Editing a minibinder against bacterial RNA polymerase subunit sigma-24

Target, sigma-24: MAKDYSKYSDEHLVKMSASDDKLAFAAIVNRYKNDIAIVIKGMLGNVAEVDDIGLEVFVRFYNSIRKFRGDSALKTYLTRIAINLSLNEIKSRKRKRWLSFDEKPKEIISISDIFSQKDTEEIVNMGLNQLEPKFRSVIVLRLMQGYSTKEVSEILNLPIGTVLSRLSRAQEKLRHIILKLDKTQKNG

Starting binder, 89 residues: MSEEVKKEFEELLEEFKKNPRAALKIYRFFRRLEEEAKKNGESTEEIEELKREFREFYSKYLELAKAKGREPSPYERLLFVLFDSPPDL

In silico complex, binder last:
Amino acid sequence: MAKDYSKYSDEHLVKMSASDDKLAFAAIVNRYKNDIAIVIKGMLGNVAEVDDIGLEVFVRFYNSIRKFRGDSALKTYLTRIAINLSLNEIKSRKRKRWLSFDEKPKEIISISDIFSQKDTEEIVNMGLNQLEPKFRSVIVLRLMQGYSTKEVSEILNLPIGTVLSRLSRAQEKLRHIILKLDKTQKNG
Amino acid sequence: MSEEVKKEFEELLEEFKKNPRAALKIYRFFRRLEEEAKKNGESTEEIEELKREFREFYSKYLELAKAKGREPSPYERLLFVLFDSPPDL
Repeated sequence: MAKDYSKYSDEHLVKMSASDDKLAFAAIVNRYKNDIAIVIKGMLGNVAEVDDIGLEVFVRFYNSIRKFRGDSALKTYLTRIAINLSLNEIKSRKRKRWLSFDEKPKEIISISDIFSQKDTEEIVNMGLNQLEPKFRSVIVLRLMQGYSTKEVSEILNLPIGTVLSRLSRAQEKLRHIILKLDKTQKNG
Repeated sequence: MSEEVKKEFEELLEEFKKNPRAALKIYRFFRRLEEEAKKNGESTEEIEELKREFREFYSKYLELAKAKGREPSPYERLLFVLFDSPPDL
């Protein structure tokens, strides 16, 4: 009796998962893991912790699955968790650097090691990593994930006007950064 | 606008069809033209027309890619939005 879990709606998979169908939950993970990884990479960079934080998103959802009422789309709910975990990780990294100021952060990666493949993804993530987290979050949600300004406002708990002004500033900063990265790579 | 500049733009569009990252080369090309126009005290109107032409071309490219199930990645969409924006107000 093989089920094709990939064909079920999100609502169906959530109901089945809440009734201890572990394969239904695995289907939710498979459906959304790449979208969640894109969010986390945009916030933290292409670092080893991306997979661990991605797993934590789904662990937290699993532990609260019976409380999920469907008030938002499943993707939006998972994205909210991913953003919160990423911001907490950024705060934790700042605290660790303060306490261990003699050590360099392990986030510093040789640019030459990155450019072998997936050049578009890598240059975008390098550019995002040079933005402050408040600018990264609005870019990732609005421009990469396609959330409306209202949805971004709700996810980040910010006034809509703040989302609009940050997005405008973030776009200009990111444009400048990416053009510099592309120019350096072309001349190097 | 010289025929050599228009030829360069057409060559960049052909490169873009093969590799969407070439959008960055097209925006660098526009920046170079704008800097030259400013240095020479020239109008940028023809440059803005080329930008509109690229915007229309890229929009059609996205529609065709979507119809063939080859939607651009979130990273490619971000690059388009970053470099296809009108002047900030």

The site was mostly helical. The binder's helix 4 lay across a hydrophobic surface formed by target residues I38, V124, I139, L143, M144 and L174, and the loop after it reached target R175, I178 and L179. Binder helix 2 faced a more polar region around target D119, D182 and K186. Nothing was measured in the laboratory; all structures and effects on binding are a model's predictions.

The first variant combined P74I and Y75D in helix 4 and was predicted to bind far more weakly. Binder P74 had rested on target I38 and M144, and Y75 on those residues plus E121 and V124. The variant could not be placed reliably. Replacing an aromatic ring with a carboxylate near target E121 was plausibly costly, but the proline change may also have mattered.

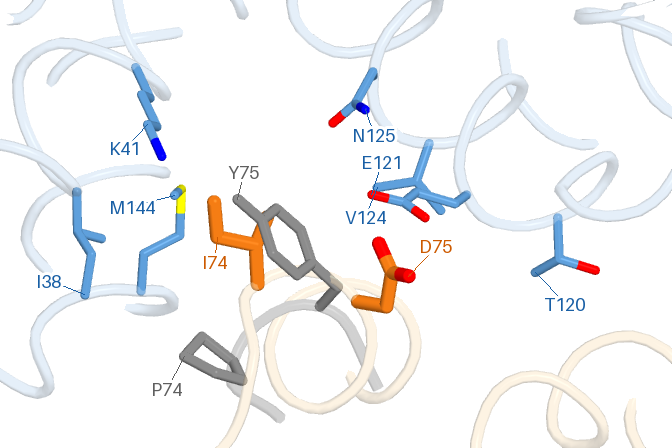
P74I and Y75D near target I38, E121, V124 and M144, with old side chains gray, new ones orange and target residues blue. Throughout, dashed lines are the polar contacts of just the one model drawn; the text goes by what most predictions agree on, which may be fewer bonds.

With Y75M and F83I, the modelled interface deteriorated. Binder F83, in the loop after helix 4, had lain against target R175, I178 and L179. Both replacements were hydrophobic but lacked the broad face of a ring. No dependable pose emerged, and their effects could not be separated.

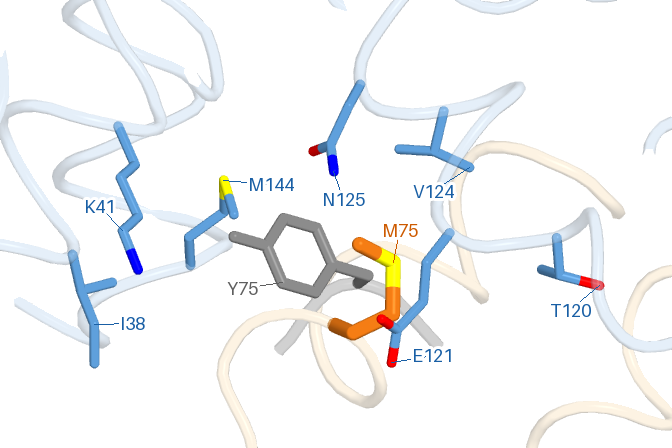
Y75M beside target I38, E121, V124 and M144.

Pairing L24D in helix 2 with F83L also gave weaker predicted binding. Binder L24 had contacted target I178 and D182, so aspartate may have both removed nonpolar contact and brought like charges together. The pose was uncertain, and loss of the F83 ring was another possible cause.

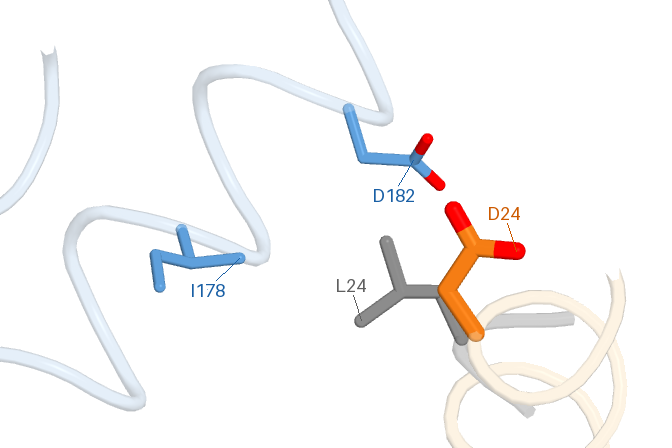
L24D near target I178 and D182, with the variant laid onto the earlier design's pose.

L78Q and L79I, both in helix 4, made the modelled interface deteriorate sharply. Binder L78 had sat among target I139, L143, M144 and L174, while L79 touched V124. A polar amide would be poorly satisfied in such greasy surroundings, though without a trustworthy pose I could not exclude a cost from isoleucine's branching.

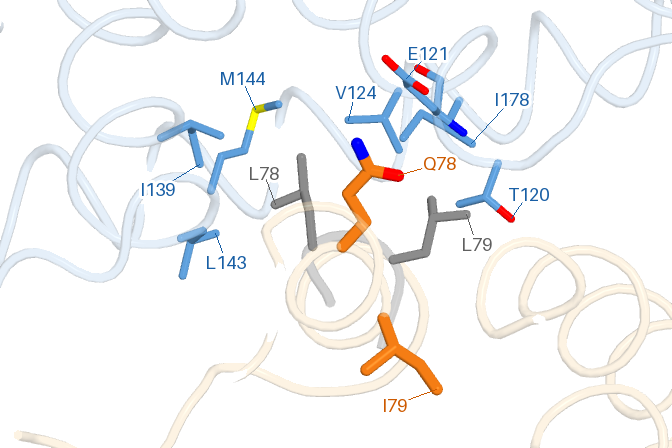
L78Q and L79I near target V124, I139, L143 and M144.

Y75K alone left predicted binding about the same. Lysine gave up the tyrosine's contact with target I38 but kept E121, V124 and M144, and added hydrogen bonds to N46 and N125. Its aliphatic stem apparently replaced some of the ring's packing while its tip found polar partners. The starting design remained the current lead.

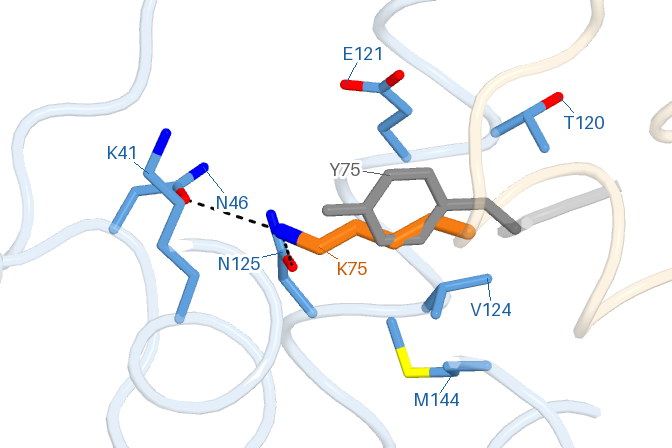
Y75K among target N46, E121, V124, N125 and M144.

The variant carrying only L24K was predicted to bind more weakly. Lysine might have paired with target D182, but no convincing pose formed. Taken with L24D, this suggested that the spot beside target I178 suited a nonpolar side chain better than either charge.

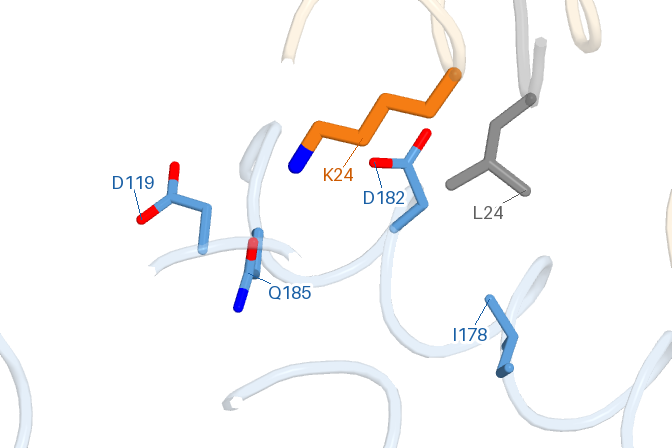
L24K near target D119, I178 and D182.

With R21K and L24V together in helix 2, the modelled interface improved. Binder R21 had formed salt bridges with target D119 and D182 and a hydrogen bond to Q185; lysine lost these but still lay against D119 and I123. Valine retained the leucine's contacts with target I178 and D182 and added I123, while binder N19 gained a hydrogen bond to target D119. The smaller side chains may have let the helix settle differently, though neither could be credited alone. This variant became the current lead.

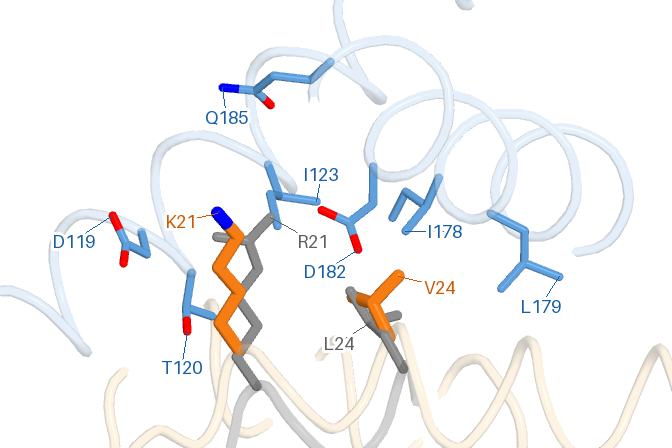
R21K and L24V near target D119, I123, I178 and D182.

K21L, together with the loop edit R70G, produced no appreciable change in predicted binding. Leucine kept target I123 and exchanged D119 for F115, and glycine lost the arginine's glancing contact with target Q117. Binder Y27 gained target R175 and L179, while V24 lost I123 and I178. A positive charge at binder position 21 thus seemed dispensable, but neither edit was kept.

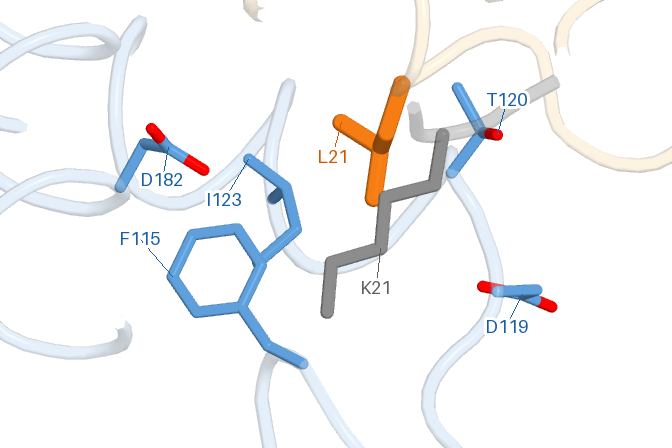
K21L near target F115, D119 and I123.

After the single edit V81I in helix 4, predicted binding was much weaker. Valine had touched target L143; with isoleucine, the binder could not be docked with any certainty. Since the chemistry hardly changed, I inferred that there was little room for the extra carbon.

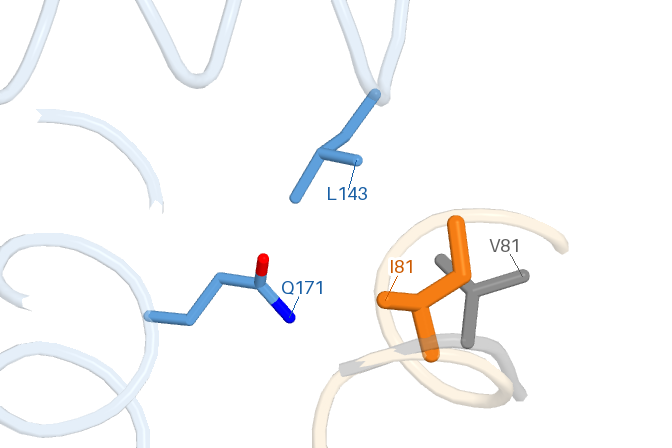
V81I beside target L143 and Q171.

The modelled interface also deteriorated severely with L78F. In the current lead, this leucine fitted against target V124, I139, L143 and M144. The variant had no reliable pose, perhaps because the rigid ring was too bulky. Alongside L78Q, it suggested that this position needed both nonpolar character and a leucine-like shape.

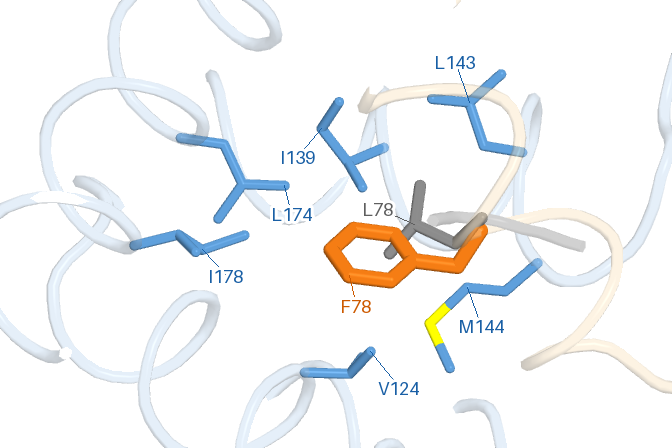
L78F among target V124, I139, L143, M144 and L174.

A variant with P74S and the loop edit S85A was predicted to bind far more weakly, and its placement was unresolved. Binder S85 had only grazed target Q171 and R175, so I suspected the loss of proline, whose ring met target I38 and M144 and constrained the backbone. That fitted the P74I variant too, although neither isolated the position.

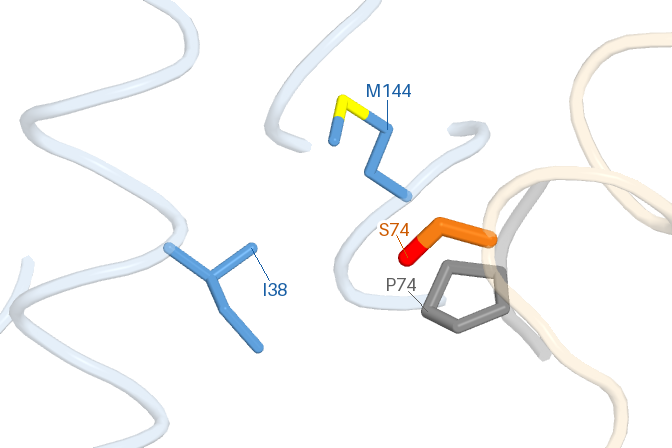
P74S beside target I38 and M144.

Y75R caused a large deterioration in the modelled interface. The tyrosine had been contacting target I38, T120, E121, V124 and M144, and arginine yielded no credible pose. Lysine had been tolerated here, albeit in the starting design, so positive charge alone was an unlikely cause. The contacts did not explain the difference.

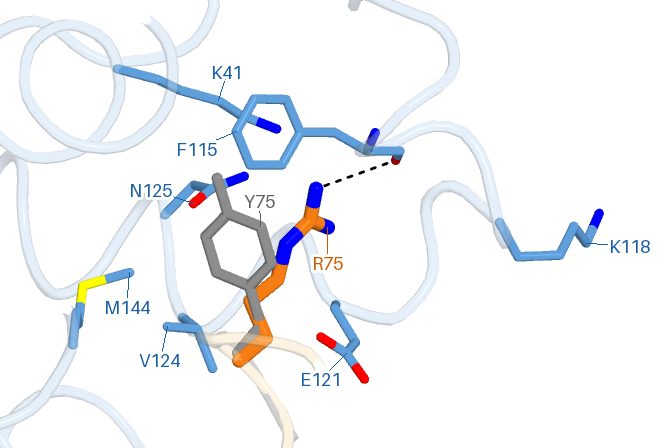
Y75R near target K41, E121, V124 and M144.

N19Y, in the loop before helix 2, and V81D together weakened predicted binding. Tyrosine lost the asparagine's hydrogen bond to target D119 and found no lasting partner. Aspartate still touched target L143, an unpromising neighbour for a charge. The pose survived, as it had not with V81I, hinting that position 81 was more sensitive to size than to polarity. Either edit could have caused the decline.

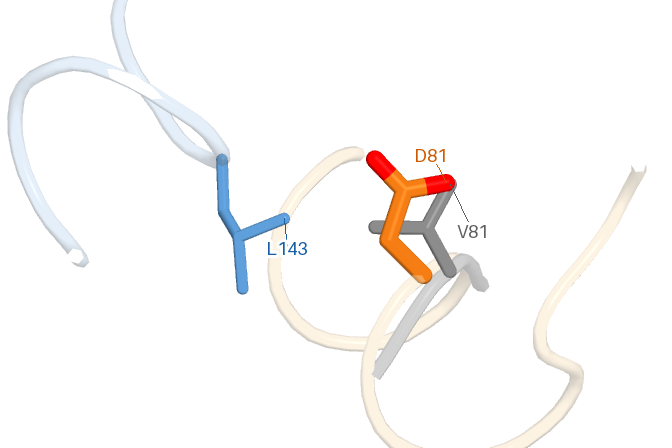
V81D beside target L143.

The variant with R28K in helix 2 and P86G in the terminal loop was predicted to bind more tightly. Lysine kept the arginine's salt bridge to target D182 and its packing and backbone hydrogen bond with L179, but lost K183. Binder position 86 made no persistent target contact before or after. Elsewhere, binder Y27 gained target L179, F83 regained I178 and R77 bonded to the M144 backbone, while V24 and L82 lost contacts. The gain may have come from this resettling and could not be assigned to either edit. Both were carried into the current lead.

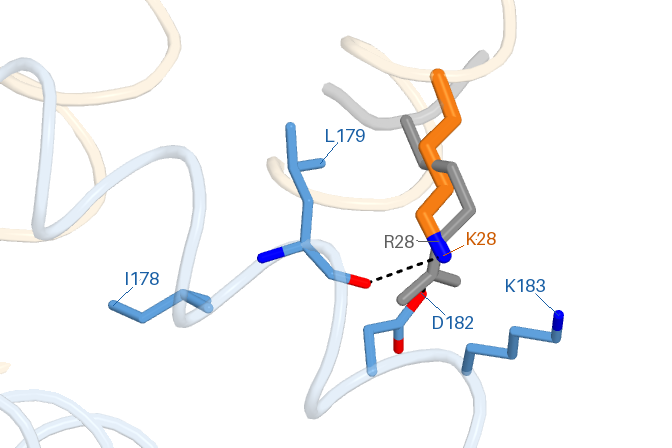
R28K near target L179, D182 and K183.

K25R, in helix 2, improved the modelled interface. The lysine had lain against target K186, a like charge. Arginine instead contacted target F115, formed a salt bridge with D182 and hydrogen-bonded to S116 and T184. With charge unchanged, its longer reach and flat guanidinium group probably made the difference, outweighing the contacts that binder K21 lost with target D119 and V24 with D182. The edit was kept.

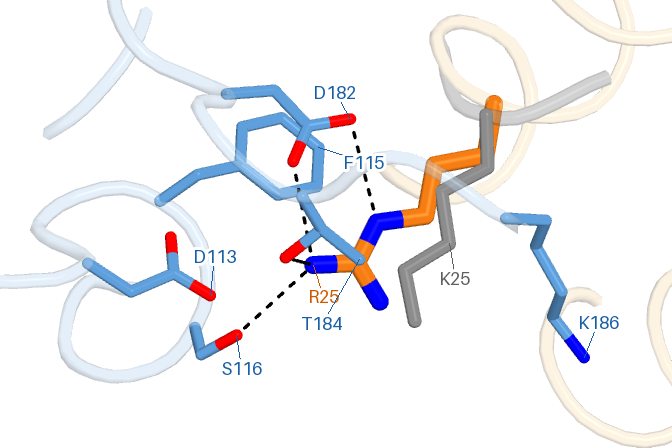
K25R among target F115, S116, D182, T184 and K186.

That variant was the best overall. It carried R21K, L24V, K25R, R28K and P86G, and was predicted to bind far more tightly than the starting design, with a confidently modelled interface.

Final binder: MSEEVKKEFEELLEEFKKNPKAAVRIYKFFRRLEEEAKKNGESTEEIEELKREFREFYSKYLELAKAKGREPSPYERLLFVLFDSGPDL

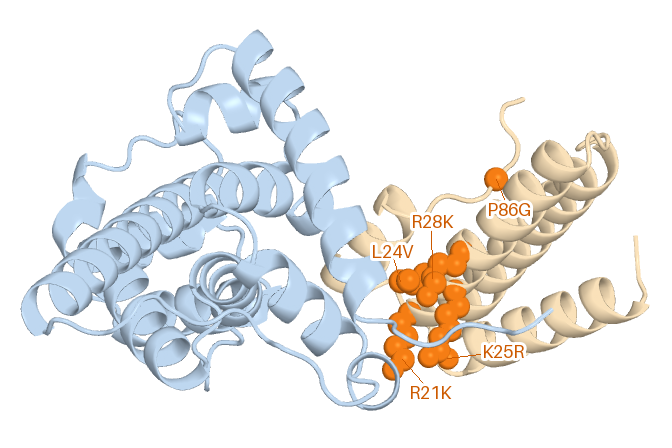
The final complex, with the target pale blue, the binder pale orange and side chains that differ from the start shown as orange spheres.

The predictions favored a closely fitted nonpolar face on binder helix 4: P74 and Y75 over target I38 and M144, L78 among I139, L143, M144 and L174, and a small V81 against L143. Binder L79, L82, F83 and Y27 extended this packing to target V124, L174, R175, I178 and L179, and R77 bonded to the M144 backbone. Enlarging binder positions 78 or 81 was strongly disfavored, as was arginine at 75, although lysine there was tolerated. Replacing P74 or F83, or making 78 polar, also looked risky, but was tested only alongside other edits.

On binder helix 2, the predictions favored a compact nonpolar residue at 24, which ended up against target F115, and disfavored charge there. Position 21 accepted lysine or leucine. Target D182 was best served by basic side chains at binder positions 25 and 28, with the clearest single gain coming from an arginine at 25 that also reached target F115, S116 and T184.